# Reading the interface between a minibinder and a blue copper domain protein

We begin with a 71-residue minibinder whose two helices lie against a blue (type 1) copper domain-containing protein from Actinomycetota.

Here is the target: MRLRLTLVLAALLVSSCSDDDSLDAFVEVEPEIVIETEALDVDIDALEEAATDTEAVVDEPAPIEIPDDALDLSGMDQVALDIQDNAFTQRVVVVSAGTEITWTNQGRNEHNVRPAVEGAFEPISTLDLAEKGDSASLVFETPGDFPYFCSLHGTATNGQTGRVIVVP

And here is the starting binder: SEEKRQELIKMLKEIRAMLERADRFARRKVDEVEEDLANPTNRRRHDMYMRFFLIVKADLKRVNDALAILQ

Co-folded model of the target and the binder:
């Protein structure tokens, strides 16, 4: 085995040093779990206020209309979906609440799965869908409408997009 | 020799521990920038950290394969 790790770490250190944060580059490159506690002065009041604003919208939601071309997979315990280089193959699907949905990267490019509505579900990171054959899963417990996209190849409304409609 | 074999095992385990720390660092950095890839600076950083992550992943596989042979 060739010892190439040191050269890659040194290259990242040099790249980090080109930023204004270069003074702390060594600490950031040393991947210790020790968190810089003093640098994480999080304003708890601001966080709670932001979360409250996100949750506090109580408008009567529009009914979810299921498109005629949606793929109805309701009643299945597990559903397998594919990601191609330019599309989510099964773009609009219907599943029952509690169904485990697995996306598999079938293309050559890296992908992710991000909610079109911020915070609607926990995203699947590019780290989990980086190479062909990589897969990751989500479980949607609550009925609803969950549009999503790959942020590398689209936006919330255009490009590589998809939609999970969760029914009871 | 058995002494040399055990020395290699120890060195590989130390390298693995360093690679595992690098893996956690890369994961944290990718997650930080993925929230806003419309920002071109974040897009460039994302590309850099993903390339680093993939190298670390490959090196972890090589180290684990070598340890499986030696142990």
């Amino acid at each position: 085995m060739r010892l190439r790790l040191t050269l890659v770490l040194a290259a990242l250190l040099v790249s980090s040093c080109s930023d204004d944060d270069s003074l702390d580059a060594f600490v950031e490159v040393e991947p210790e779990i020790v968190i810089e506690t003093e640098a994480l002065d999080v304003d708890i009041d601001a966080l709670e206020e932001a979360a409250t604003d996100t949750e506090a919208v109580v408008d009567e939601p529009a009914p979810i209309e299921i498109p005629d071309d949606a793929l109805d997979l309701s009643g299945m315990d597990q559903v397998a979906l594919d990601i191609q280089d330019n599309a989510f193959t099964q773009r609009v699907v219907v599943v029952s609440a509690g169904t485990e949905i697995t996306w598999t990267n079938q293309g050559r490019n890296e992908h992710n799965v991000r909610p079109a509505v911020e915070g609607a579900f926990e995203p699947i990171s590019t780290l989990d869908l980086a190479e062909k054959g990589d897969s990751a899963s989500l479980v949607f417990e609550t009925p609803g409408d969950f549009p999503y996209f790959c942020s590398l190849h689209g936006t919330a409304t255009n490009g590589q997009t998809g939609r999970v409609i969760v029914v009871p | 020799s058995e002494e040399k074999r055990q020395e290699l095992i120890k060195m590989l385990k130390e390298i693995r521990a360093m690679l595992e720390r690098a893996d956690r660092f890369a994961r944290r950095k990718v997650d930080e920038v993925e929230e806003d890839l419309a920002n071109p600076t974040n897009r460039r950083r994302h590309d850099m950290y993903m390339r680093f992550f993939l190298i670390v992943k490959a090196d972890l596989k090589r180290v684990n394969d070598a340890l499986a042979i030696l142990q």

The binder's Arg27, Val30 and Phe53 gather around target Leu127, while its Glu34 and His46 hydrogen-bond to target Thr126. Binder Leu37 and Arg43 meet target Leu152, and binder Arg27, Arg51 and Lys57 form salt bridges. The binder's Met18, Phe52 and Ile55 rest on the target's greasy N-terminal stretch.

Every structure and binding outcome here is a prediction, with no measurement behind it. We compare each variant with the best design so far, which we call the reference.

## 1. D59W

Binder Asp59, in helix 2, only grazes target Leu5. With D59W, the prediction is a better binder, and this becomes our reference. The tryptophan finds no lasting partner, the binder shifts, and its Arg27 loses a salt bridge to target Asp128. The contacts don't explain the gain.

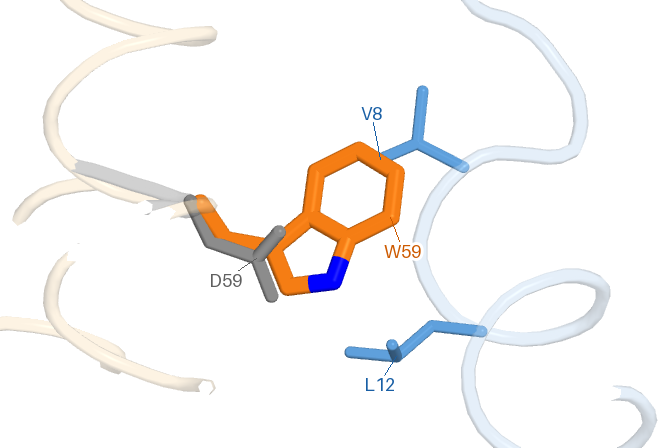
D59W, with the old side chain in gray, the new in orange, and target Val8 and Leu12 in blue. The close-ups each come from a single predicted structure, whose polar contacts are dashed; only those that persist from model to model count as bonds in the text.

## 2. D23N and K57N

Binder Asp23, in helix 1, has no regular partner, while Lys57, in helix 2, pairs with target Glu131 and Asp134. Once both become asparagine, the binder is predicted to grip far more loosely than the reference. Its placement becomes uncertain. Losing the positive charge beside those carboxylates is a plausible cause, though this variant cannot separate the substitutions.

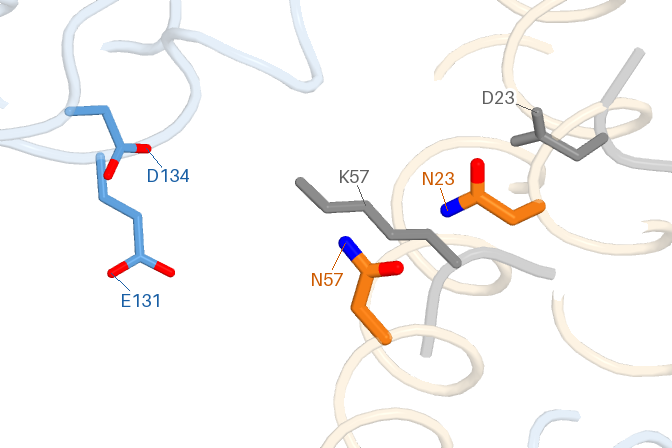
K57N and D23N, with target Glu131 and Asp134.

## 3. F25Y

Binder Phe25, in helix 1, makes no consistent target contact. F25Y seems to hurt predicted binding, and leaves no reliable complex to inspect. The added hydroxyl may be awkward to accommodate, but that is a guess.

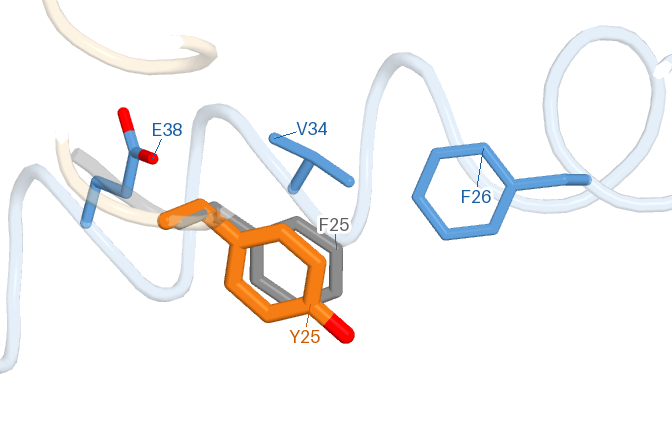
F25Y overlaid on the earlier pose, with target Phe26, Val34 and Glu38.

## 4. L12I and V30K

In binder helix 1, Leu12 has no stable partner, while Val30 leans on target Leu127. Together, the substitutions give a far worse predicted binder, with no well-defined position. I suspect the charge placed against a leucine, although L12I may contribute.

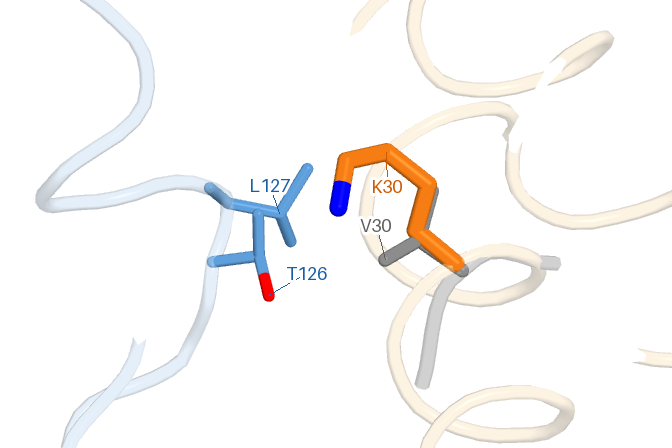
V30K overlaid on the earlier pose, with target Thr126 and Leu127.

## 5. H46G

Binder His46, in helix 2, lies against target Thr126 and Leu152. Once it becomes glycine, we expect a much looser grip than the reference has. No dependable arrangement emerges. Glycine removes the whole side chain and tends to destabilize helices, so both packing and shape may suffer.

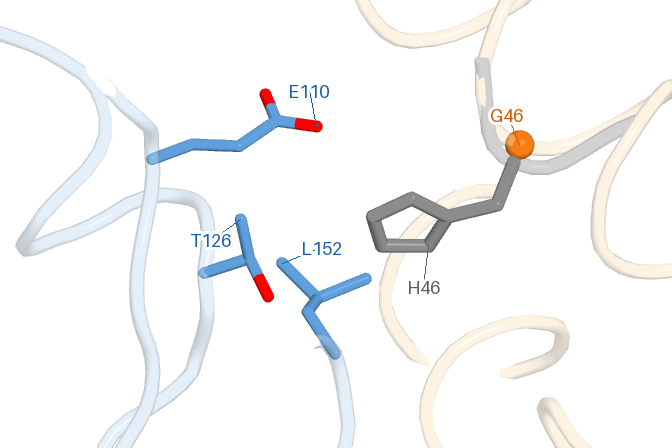
H46G overlaid on the earlier pose, with target Glu110, Thr126 and Leu152.

## 6. A22L

Binder Ala22, in helix 1, has no persistent target contact. At a glance, A22L appears to weaken modelled binding. The docking is unresolved, so we can only speculate that leucine crowds a spot suited to something small.

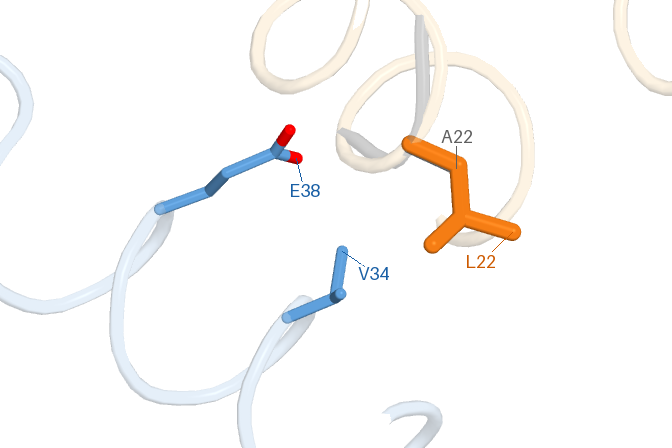
A22L overlaid on the earlier pose, with target Val34 and Glu38.

## 7. M48N

Binder Met48, in helix 2, also lacks a regular partner. For M48N, the prediction is a far worse binder, without a trustworthy placement. No lost contact accounts for this; perhaps asparagine's poor fit in helices matters.

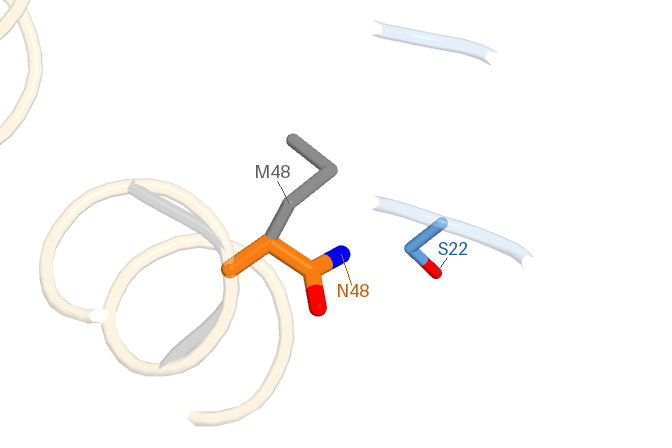
M48N overlaid on the earlier pose, with target Ser22.

## 8. S1L and W59I

Neither Ser1, at the binder's tip, nor its Trp59, in helix 2, holds on to the target. With both substitutions made, the predicted grip is looser than the reference's. Neither newcomer settles against the target, though the binder moves and its His46 gains a hydrogen bond to target Thr126. That leaves the decline unexplained.

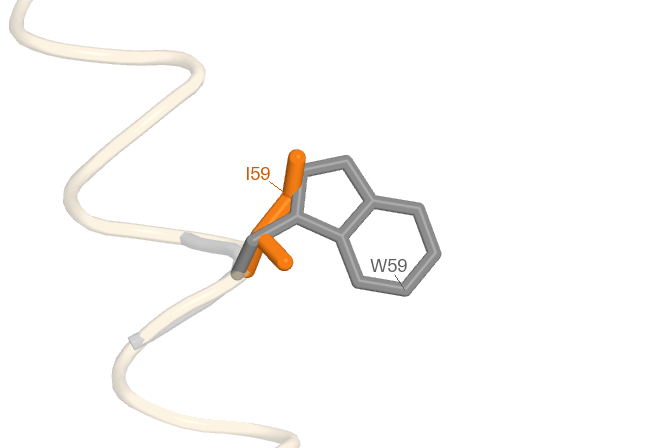
W59I, with the old binder overlaid on the new pose.

## 9. K57Y

We return to binder Lys57 and its salt bridges to target Glu131 and Asp134. On its own, K57Y seems to hurt predicted binding badly, and the complex becomes uncertain. Tyrosine, like asparagine earlier, is uncharged, which suggests that this acidic patch needs a positive partner.

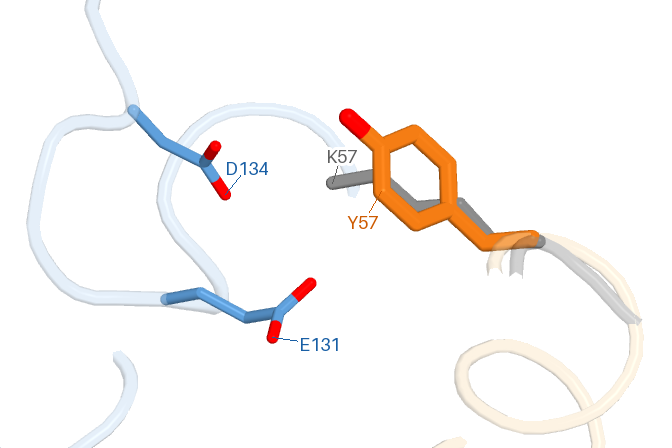
K57Y overlaid on the earlier pose, with target Glu131 and Asp134.

## 10. F52M

In the reference, binder Phe52, in helix 2, rests on target Leu23. F52M gives a better predicted binder, so we carry it forward with D59W. Methionine makes no lasting contact here, but the binder resettles and its Glu34 gains a hydrogen bond to target Asn112. Trading a rigid ring for a flexible chain may permit that adjustment.

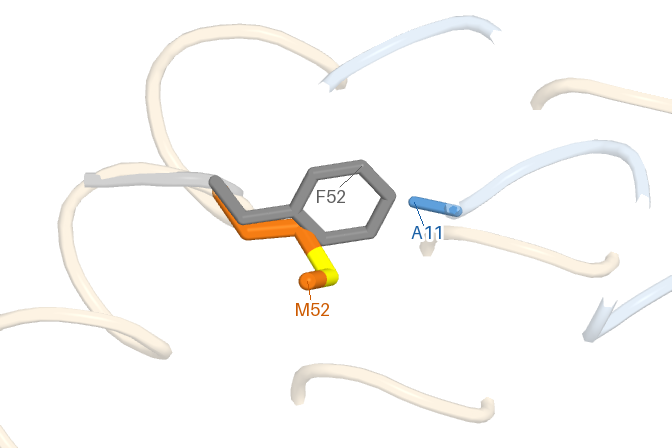
F52M, with the old binder overlaid on the new pose and target Ala11 drawn.

## 11. L37D

Leu37, in the loop between the binder's helices, touches target Leu152. Once it becomes aspartate, the binder is expected to hold more loosely than the reference. That contact disappears, the binder shifts, and its Glu34 lets go of target Asn112 and Ser125. A carboxylate is probably a poor neighbour for the target's leucine.

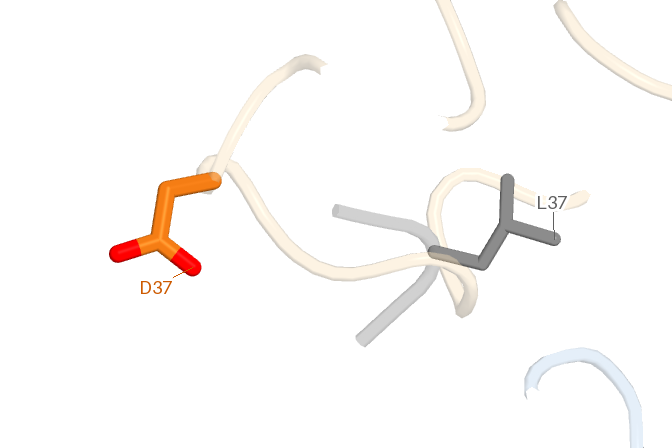
L37D, with the old binder overlaid on the new pose.

## 12. L54A

Binder Leu54, in helix 2, sits against target Glu131. L54A looks very damaging to computed binding, and we cannot place the binder reliably. Even glutamate offers a short hydrocarbon stretch for packing, and alanine may be too small to reach it.

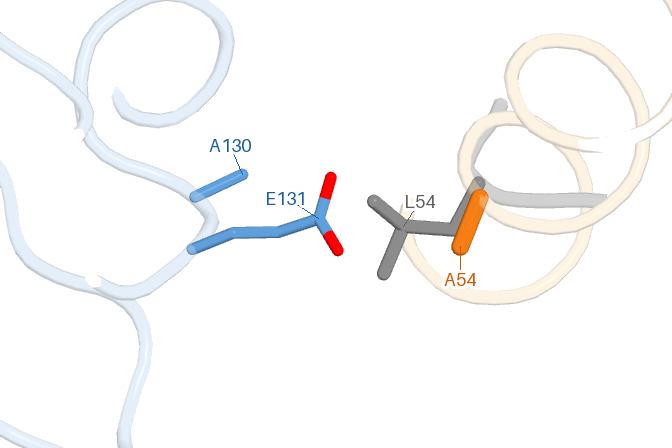
L54A overlaid on the earlier pose, with target Ala130 and Glu131.

## 13. R43W

Binder Arg43, in helix 2, lies along target Leu152. With R43W, we get a worse predicted binder. Tryptophan fails to keep the contact, and as the binder moves, its Glu34 loses target Asn112 and Ser125. A long, flexible chain may fit here better than a broad ring.

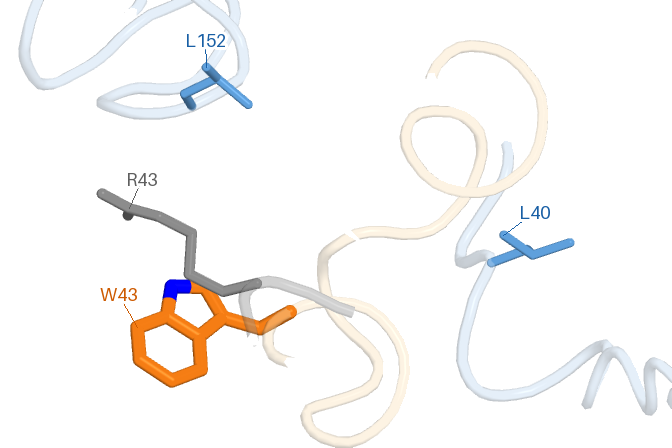
R43W, with target Leu40 and Leu152.

## 14. R21Q and F53M

Binder Arg21, in helix 1, has no consistent partner; Phe53, in helix 2, presses on target Leu127. After both substitutions, the modelled grip is far looser than the reference's, with no clear docking. Losing the ring against that leucine could explain it, but neither substitution is tested alone.

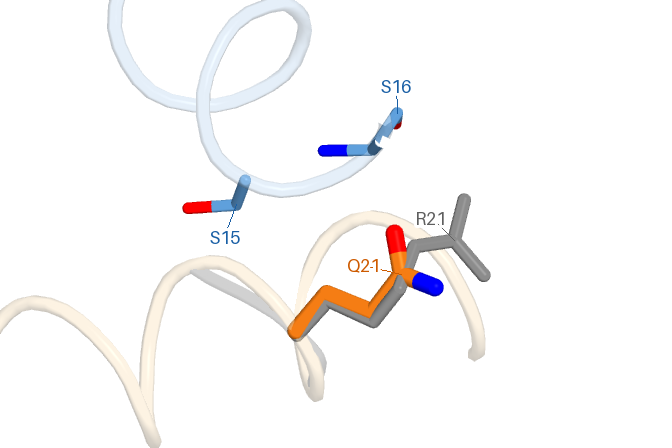
R21Q overlaid on the earlier pose, with target Ser15 and Ser16.

## 15. L19V

Binder Leu19, in helix 1, makes no sustained target contact. L19V seems neutral for predicted binding, so the reference keeps leucine. The binder shifts, and valine likewise finds no partner. A smaller hydrophobic residue is apparently tolerated here.

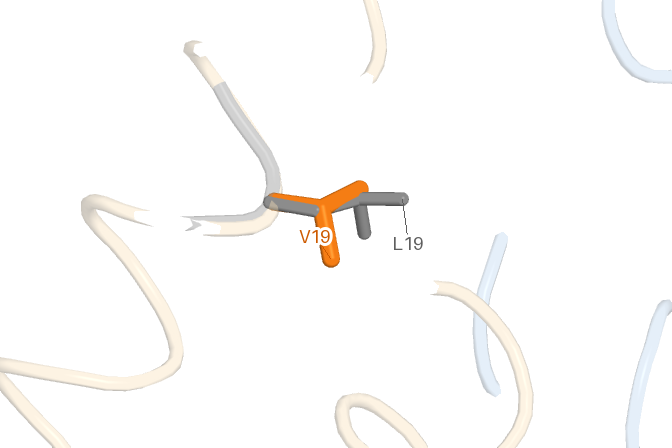
L19V, with the old binder overlaid on the new pose.

## 16. R45N and H46D

In binder helix 2, Arg45 has no stable partner, while His46 meets target Thr126 and Leu152. This pair yields a far worse predicted binder, whose position is unresolved. As with glycine, losing the histidine's packing may be responsible, although R45N and the added negative charge could matter too.

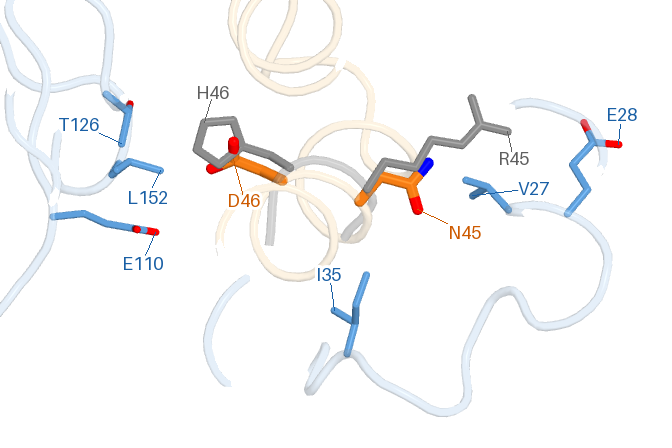
H46D and R45N overlaid on the earlier pose, with target residues including Glu110, Thr126 and Leu152.

## 17. R28W and R51L

In the reference, neither binder Arg28, in helix 1, nor Arg51, in helix 2, steadily engages the target. Once both are replaced, the predicted grip is much looser. Neither new side chain finds a partner, and the shifted binder loses the hydrogen bond from its Glu34 to target Asn112. The contacts hardly explain so large a drop; removing positive charge against an acidic target may contribute.

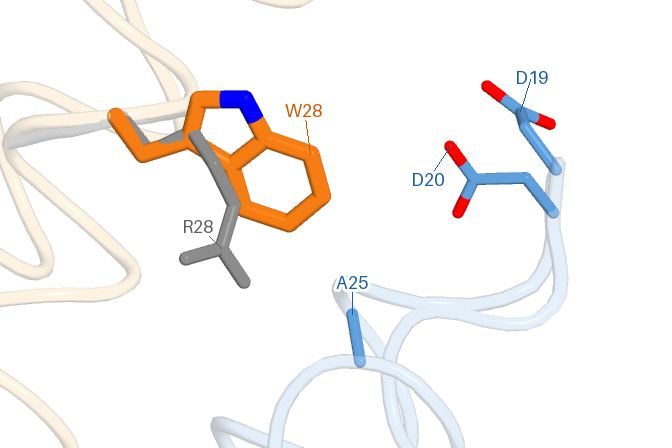
R28W, with target Asp19, Asp20 and Ala25.

## 18. R21K and D31L

In binder helix 1, Arg21 has no regular partner, and Asp31 hydrogen-bonds to target Ser125. Together, R21K and D31L seem to help predicted binding greatly, and we keep both.

Binder Lys21 remains unengaged, while Leu31 nestles against target Leu127. The binder shifts: its Glu35 forms a salt bridge with target Arg114, though it also nears the like-charged target Glu118. Binder His46 gains a hydrogen bond to target Thr126, and binder Glu34 loses its bond to target Asn112. Better hydrophobic cover for target Leu127 is an attractive explanation, but neither substitution is isolated.

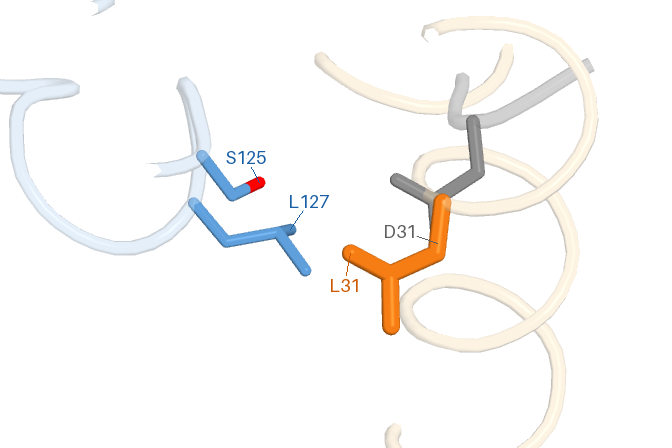
D31L, with target Ser125 and Leu127.

## What this target wants from a binder

The best design carries R21K, D31L, F52M and D59W, and is predicted to bind far better than the start, with a confidently modelled interface.

Here is its sequence: SEEKRQELIKMLKEIRAMLEKADRFARRKVLEVEEDLANPTNRRRHDMYMRMFLIVKAWLKRVNDALAILQ

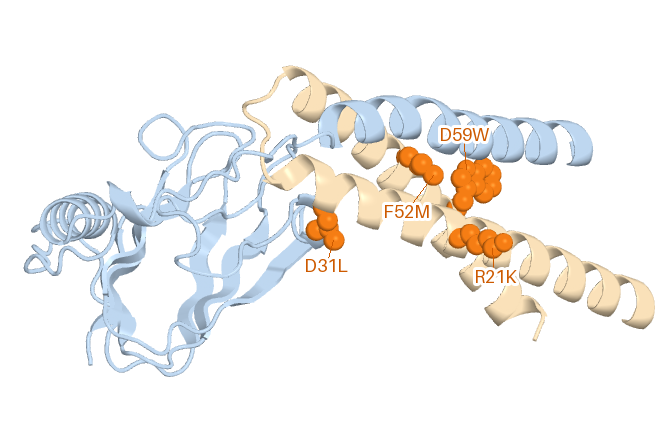
The final complex, with the target pale blue, the binder pale orange, and side chains that differ from the start as orange spheres.

The predictions favor hydrophobic cover around target Leu127, supplied by binder Val30, Leu31 and Phe53, though that evidence comes from paired substitutions. Around target Thr126 and Leu152, they favor histidine at binder position 46, a hydrophobic residue at 37 and flexible arginine at 43. Binder Glu34, never substituted, adds hydrogen bonds to target Ser125 and Thr126.

At target Glu131, they favor leucine's bulk at binder position 54 and a positive charge at 57. They also prefer binder Met52 and Trp59, which in the final complex touch target Ser16 and Leu5, respectively.

They argue against putting charged replacements beside the target's leucines, trimming away packing side chains, or stripping positive charge from the binder. And as A22L, F25Y and M48N remind us, a position without a steady contact is not necessarily free to change.